The target is a DUF3842 domain-containing protein from Bacillota, or possibly one domain of it. Its binding site combines hydrophobic side chains, exposed backbone along a loop and strand, and helical lysines.

Target sequence: MSILVVDGMGGGLGAQIIMQTRNLMPEREIIAAGTNSTATTNMVKAGATKGATGVNAIKVCLRNAECIIGPLGIILADAMLGEITPEIACLIGSATMPKVLVPVSHKDIDIIGLQENLTMSDLIKKAVKKVKEKVEKS

Starting design, a 70-residue minibinder: SEEEREEEAYLRIFLAAMLSFMRYPRARGVPVPELEEMLLEQLRSNFDPEFLAEQEGEIRRIYEDFRRES

Folding the sequences together gives this model.
């Protein structure tokens, strides 16, 4: 069973997620699934156990995922300048294991739950702690 | 508490994301009862049952607003 990190574009958020996940849960297998090869490469460089690219890789990696984590856009069709295809969004959005969505582009979170002093690093830290809670409760 | 406020904020983000996602299967003709069961399954997989019970009214309000706008 693995933690599945999904990202696109440059993979920068995914890479940060992986670094903090390895810090908090060094024994867990981390699989990186990129929508393009640059994102995958950068996530593997950040410490993912394995990486693969594309919609079929996401489909296969979901079979053994105990938790999914990535930017909010991974379930939104046409997000990331179209790299999140409707099929990718459907695969991830309908998956039944826990999913932790990082709200890097969500306007409403700035108003209610996130003070202006929270950094991206702080948001990712909170998200990774939530992943730990999900994978340790089962 | 601060922890409780953070989980409430995350719930709203999660709901907004899931409802936006559900526009896709809805456009492909998935019936409303199936979409509602999918949403409930996603909530149960991602939040504690006691927390969901406490937030039931807010969840219903957000979902009803989504229904009116779509």
């Amino acid at each position: 069973m693995s933690i599945l990190v999904v990202d696109g574009m440059g993979g920068g958020l995914g890479a940060q997620i992986i670094m903090q996940t390895r810090n908090l849960m060094p024994e867990r297998e981390i699989i990186a699934a990129g929508t393009n090869s640059t994102a995958t490469t950068n996530m593997v460089k950040a410490g993912a156990t394995k990486g693969a690219t594309g919609v079929n890789a996401i489909k296969v990696c979901l079979r053994n995922a105990e938790c999914i984590i990535g930017p909010l856009g991974i379930i939104l069709a046409d997000a990331m300048l179209g790299e999140i295809t409707p099929e990718i969004a459907c695969l991830i959005g309908s998956a039944t294991m826990p999913k932790v969505l990082v709200p890097v582009s969500h306007k409403d979170i700035d108003i209610i739950g996130l003070q202006e002093n929270l950094t991206m690093s702080d948001l990712i830290k909170k998200a990774v702690k939530k992943v730990k809670e999900k994978v340790e409760k089962s | 508490s601060e922890e409780e406020r953070e989980e409430e904020a995350y719930l709203r983000i999660f709901l907004a994301a899931m409802l936006s996602f559900m526009r896709y299967p809805r456009a492909r003709g998935v019936p409303v009862p199936e979409l509602e069961e999918m949403l409930l399954e996603q909530l149960r997989s991602n939040f504690d049952p006691e927390f969901l019970a406490e937030q039931e009214g807010e969840i219903r309000r957000i979902y009803e607003d989504f229904r009116r706008e779509s």

All structures and binding effects here are computed, with no experimental measurements behind them. Each candidate carries mutations in the binder and is compared with the baseline, the best design so far.

Q: Binder Ala16, in helix 1, has no steady target contact, while Gln42, in helix 2, hydrogen-bonds to target Lys99 and the Ala95 backbone. Would you tag A16G/Q42M better, worse or tied?

A: Far worse, by prediction, with no reliable pose. Glycine may loosen the helix, and methionine cannot replace those hydrogen bonds, but the two effects cannot be separated.

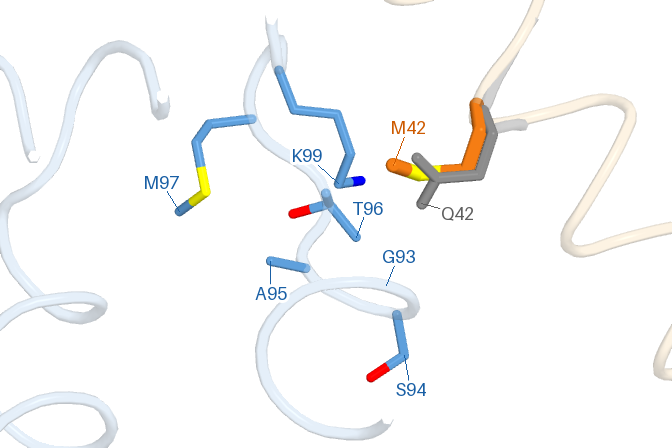
Q42M overlaid on the earlier pose near target Ala95 and Lys99, with the old side chain gray, the new one orange and target residues blue. Here and below, any dashes link polar atoms that lie close in one sampled model; some don't hold up in repeat predictions, and the text doesn't count them.

Q: Binder Glu7, in helix 1, forms a salt bridge with target Lys130. What is your call on E7P: keep, cut or indifferent?

A: Cut; predicted binding worsens sharply, and no convincing complex emerges. Proline removes the charge and probably disrupts the helix too.

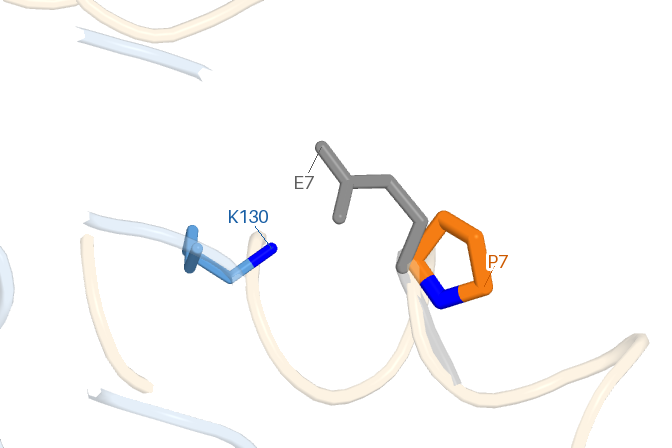
E7P overlaid on the earlier pose beside target Lys130.

Q: Binder Gln42 hydrogen-bonds to target Ala95 and Lys99. Does Q42T improve predicted binding?

A: No, it is roughly neutral. Threonine only grazes target Gly93 and Ser94, and the binder shifts. Its salt bridges to Lys126 and Lys130 disappear, but it gains packing against Leu72 and Ile75 and a bridge from its Arg23 to target Asp78, which may compensate. Gln42 stays.

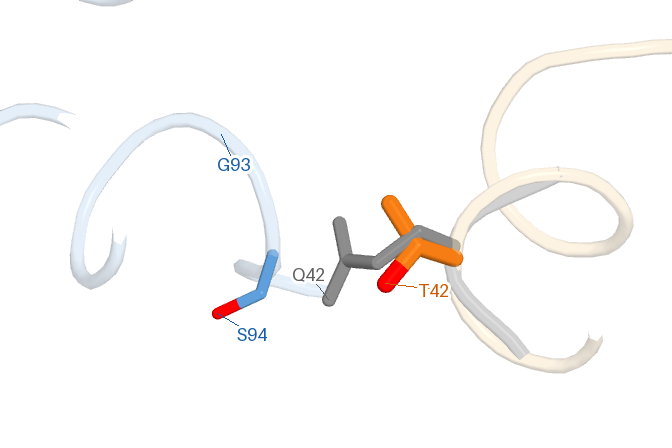
Q42T near target Gly93 and Ser94, with the old binder overlaid on the new pose.

Q: Binder Asp48, in the loop after helix 2, pairs with target Lys137. How does D48T affect the predicted thermodynamic favourability of binding?

A: It falls steeply, leaving no dependable pose. Threonine cannot make the salt bridge, though aspartate may also matter for the loop's shape.

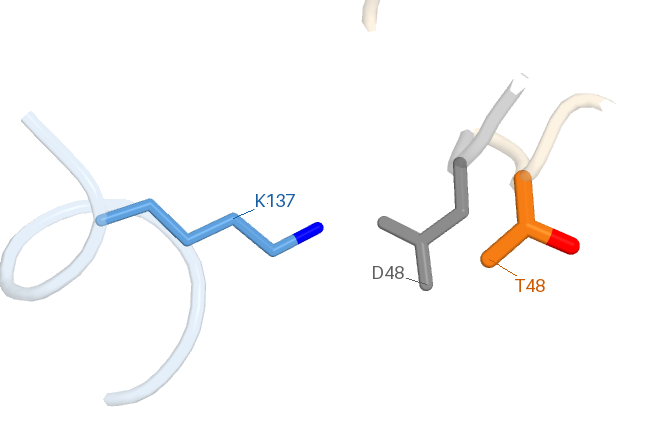
D48T beside target Lys137.

Q: Binder Phe21, in helix 1, rests against target Ile75, Ala89, Cys90 and Gly93; Glu41, in helix 2, brushes Thr96. Is F21Y/E41Q predicted to bind worse than the baseline?

A: Yes, it is worse. Tyr21 loses the Cys90 contact, while Gln41 still just brushes Thr96. A hydroxyl may suit this nonpolar patch poorly, though either mutation could be responsible.

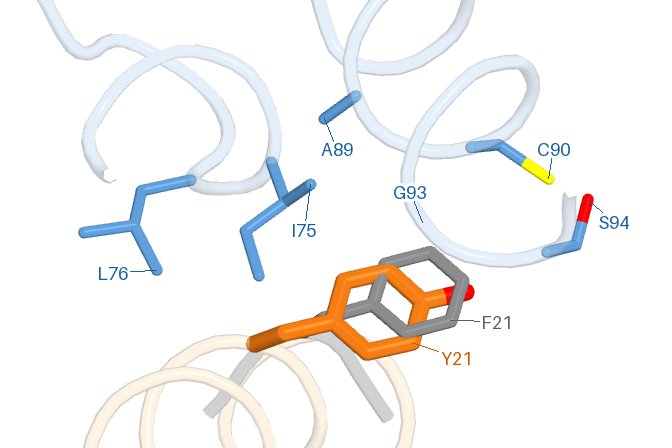
F21Y among target Ile75, Ala89, Cys90 and Gly93.

Q: Binder Ser45, in helix 2, hydrogen-bonds to the target's Thr96 backbone. Is S45I better, worse or a tie?

A: Better, in the prediction. Isoleucine lies across target Thr96, Met97 and Pro98. Covering this loop apparently outweighs losing the hydrogen bond and some other contacts, including binder Tyr10's bond to the target's Lys99 backbone. S45I joins the baseline.

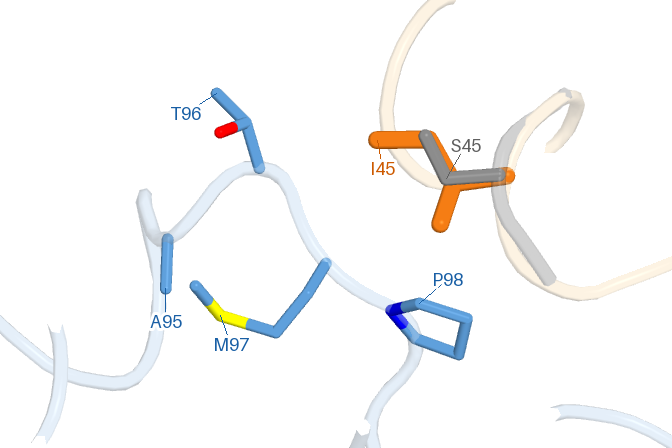
S45I beside target Thr96, Met97 and Pro98.

Q: Binder Tyr10, in helix 1, hydrogen-bonds to the target's Leu101 backbone and leans on Lys130. Keep, cut or indifferent on Y10V?

A: Cut; computed binding is much worse, with no reliable placement of the binder. Valine lacks both the reach and the hydroxyl that probably anchor tyrosine to the strand.

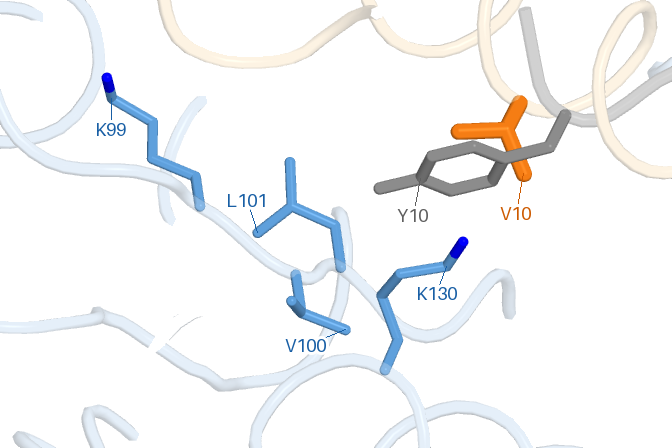
Y10V near target Leu101 and Lys130.

Q: Binder Phe21 now touches target Ala89, Cys90 and Gly93. Does F21V improve predicted binding?

A: Yes. Valine meets target Ile75, Ala89 and Cys90, and binder Ala9 and Ile13 both reach target Leu114. The smaller side chain may let helix 1 settle more snugly. F21V joins the baseline despite losing binder Ala17's contact with Leu72 and the Asp48 salt bridge, so that bridge alone probably does not explain D48T.

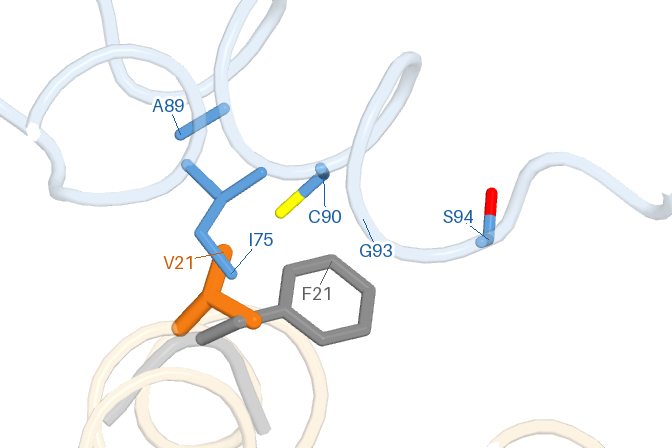
F21V among target Ile75, Ala89 and Cys90.

Q: Binder Leu35, in helix 2, has no steady contact with the target. What does L35A do to the computed favourability of binding?

A: It goes down. Alanine makes no steady contact either; binder Met38 gains target Ser94, while Val21 loses Ala89. These contacts explain little, but leucine may support the binder's own fold.

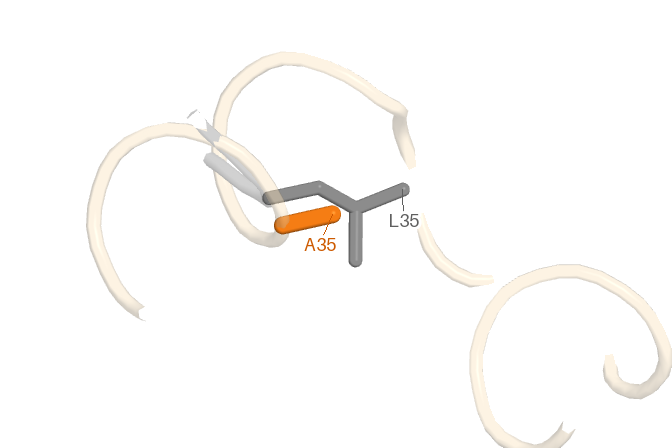
L35A, with no target residue close enough to be drawn.

Q: Binder Ile45 covers target Thr96, Met97 and Pro98. Is I45F expected to bind worse than the baseline?

A: Yes, far worse. Phenylalanine retains only Thr96. The loop seems to need a matching shape as well as a hydrophobic partner, and a flat ring fits poorly.

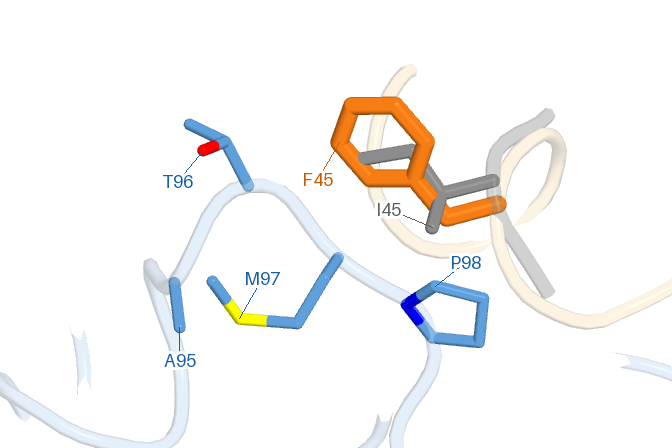
I45F beside target Thr96, Met97 and Pro98.

Q: Binder Tyr10 links the target's Leu101 backbone and Lys130. Which tag fits Y10S: better, worse or tie?

A: Worse, by a wide predicted margin. Serine makes no steady contact, and neighbouring binder residues lose their packing against target Leu101, Pro103 and Leu114. A hydroxyl on so short a side chain presumably cannot reach the strand.

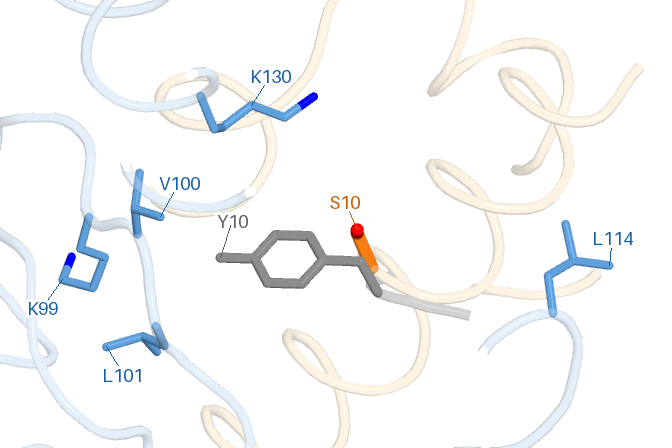
Y10S near target Leu101, Leu114 and Lys130.

Q: Binder Ile13, in helix 1, nestles among target Leu72, Pro103, Ile111 and Leu114. Your call on I13Q: keep, cut or indifferent?

A: Cut; modelled binding worsens greatly. Glutamine touches target Ile109, Ile111 and Leu114 but loses Leu72 and Pro103, although binder Ala17 regains Leu72. Burying a polar amide in this greasy pocket is probably costly.

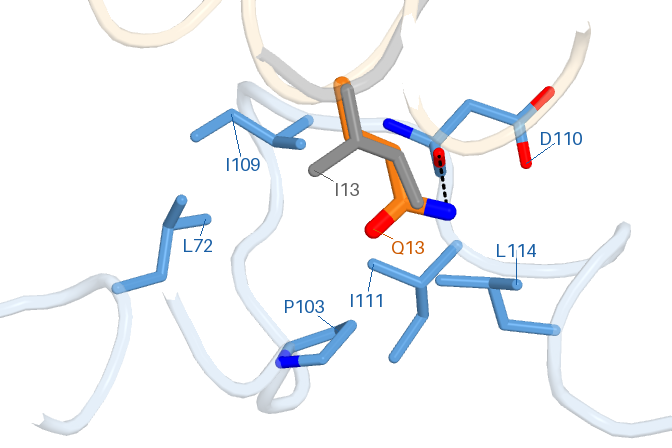
I13Q among target Leu72, Pro103, Ile109, Ile111 and Leu114.

Q: Binder Tyr10 contacts target Leu101 and Lys130, while Tyr24, further along helix 1, rests on Ala77 and Pro86. Does Y10W/Y24H improve predicted binding?

A: No, it makes binding far worse, and no trustworthy pose is found. Tryptophan is bulkier than tyrosine and histidine smaller, so both fits may suffer; this candidate cannot apportion the loss.

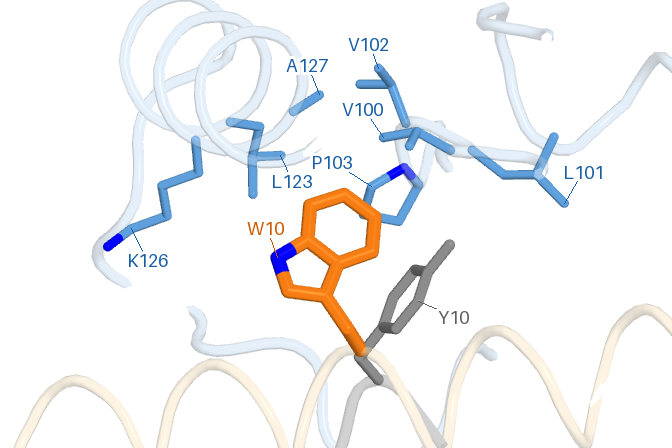
Y10W near target Leu101, Pro103, Lys126 and Ala127.

Q: Binder Tyr24 lies against target Ala77 and Pro86. How does Y24A affect the predicted favourability of binding?

A: It drops sharply. Alanine just skims Ala77, and the binder loses packing against Ala89 and Leu114. Gains at target Leu72, Cys90 and Lys137 do not make up for this, suggesting that the ring on Pro86 helps seat the whole helix.

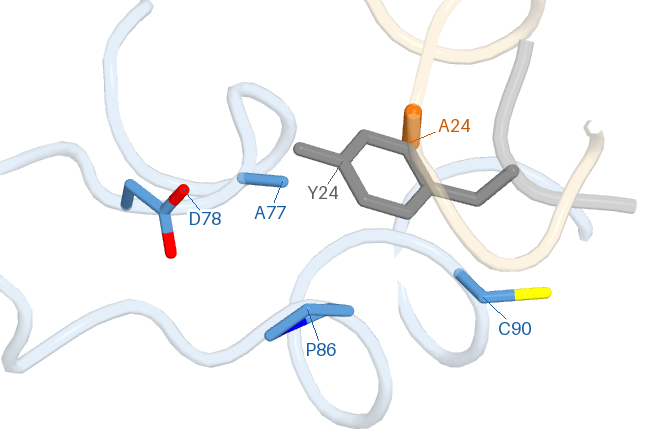
Y24A beside target Ala77 and Pro86.

Q: In binder helix 1, Met18 touches target Gly93, and Pro25 grazes Cys90. Is M18L/P25M predicted to bind worse than the baseline?

A: No, it is better. Leu18 only brushes target Ile75 and Gly93, while Met25 packs against Cys90. Binder Met38 gains target Ser94, and Asp48 pairs with Lys137 again. Added packing and the removal of a helical proline are plausible reasons, but neither mutation is tested alone. Both join the baseline.

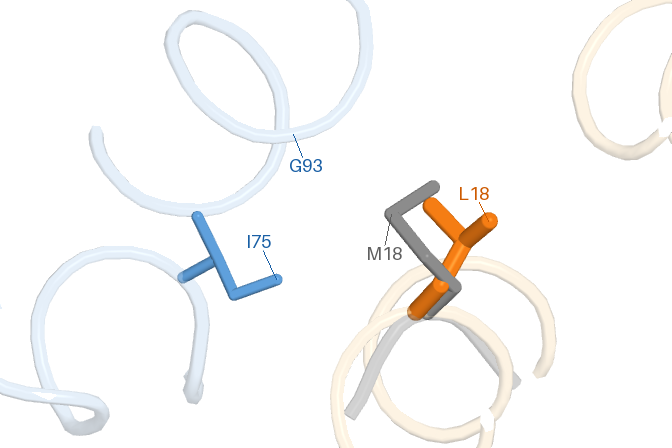
M18L near target Ile75 and Gly93.

Q: Binder Tyr10 still bonds to the target's Leu101 backbone and leans on Lys130. Is Y10W by itself better, worse or tied?

A: Worse, as modelled. Tryptophan packs against target Lys126, Ala127 and Lys130 but lacks the backbone bond. Binder Ile13 also loses Leu72, and Phe14 loses Leu101. Together with valine and serine, this suggests the position needs tyrosine's combination of ring, reach and hydroxyl.

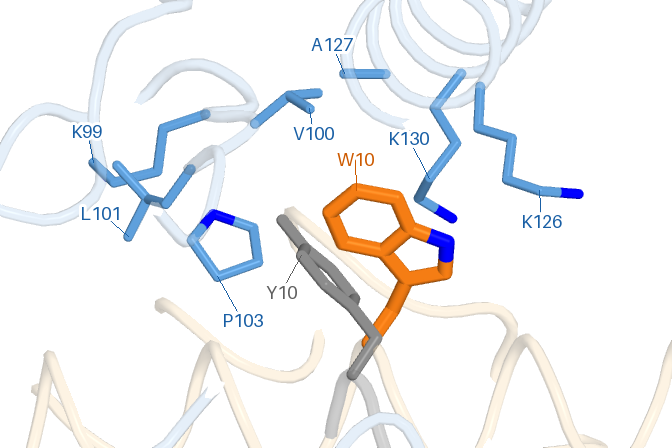
Y10W among target Leu101, Lys126, Ala127 and Lys130.

Q: Binder Glu41 now has no steady target contact. Keep, cut or indifferent on E41R?

A: Indifferent; predicted binding is about flat. Arginine finds no steady partner either, although binder Gln42 gains a hydrogen bond to the target's Ser94 backbone. Position 41 probably faces solvent, where a charge reversal matters little. Glu41 stays.

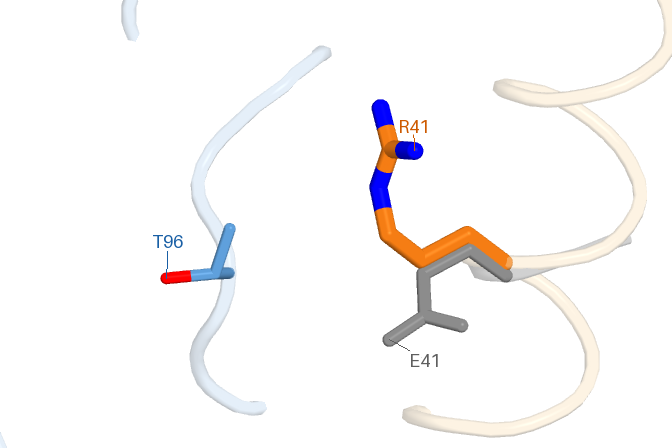
E41R near target Thr96.

The best design overall carries M18L/F21V/P25M/S45I. It has a confidently modelled interface and is predicted to bind far better than the starting design.

Final sequence: SEEEREEEAYLRIFLAALLSVMRYMRARGVPVPELEEMLLEQLRINFDPEFLAEQEGEIRRIYEDFRRES

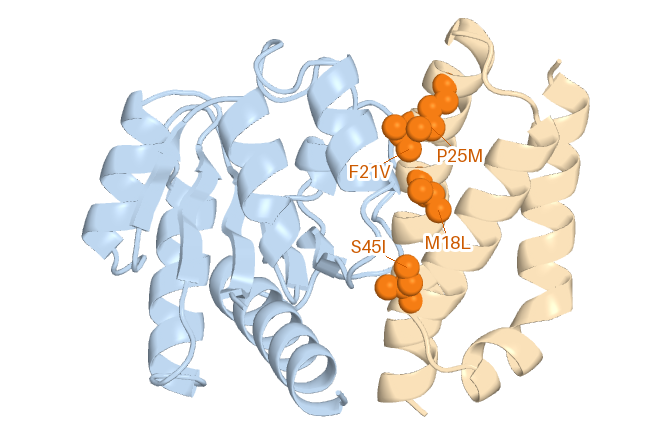
The final complex, with the target pale blue, the binder pale orange and side chains that differ from the start as orange spheres.

Against this target, the predictions favor closely fitted hydrophobic side chains around a backbone hydrogen bond. In binder helix 1, that means tyrosine at 10 to reach the target's Leu101 backbone, isoleucine at 13 for the pocket around Leu72 and Leu114, compact valine at 21 beside Cys90, and tyrosine at 24 over Pro86. Leu18 and Met25 are favored as a pair. Helix 2 does best with isoleucine at 45 across the target's Thr96 to Pro98 loop, and with Leu35 retained.

Around the edge, binder Glu6, Glu7 and Asp48 complement target Lys126, Lys130 and Lys137, though no one bridge appears indispensable. Binder Gln42 and Asn46 add backbone hydrogen bonds; position 42 also accepts threonine in a shifted pose, and 41 tolerates arginine. The predictions argue against proline at 7, replacing Tyr10, a polar amide at 13, shrinking 24 or 35 to alanine, a bulky ring at 45, and threonine at 48.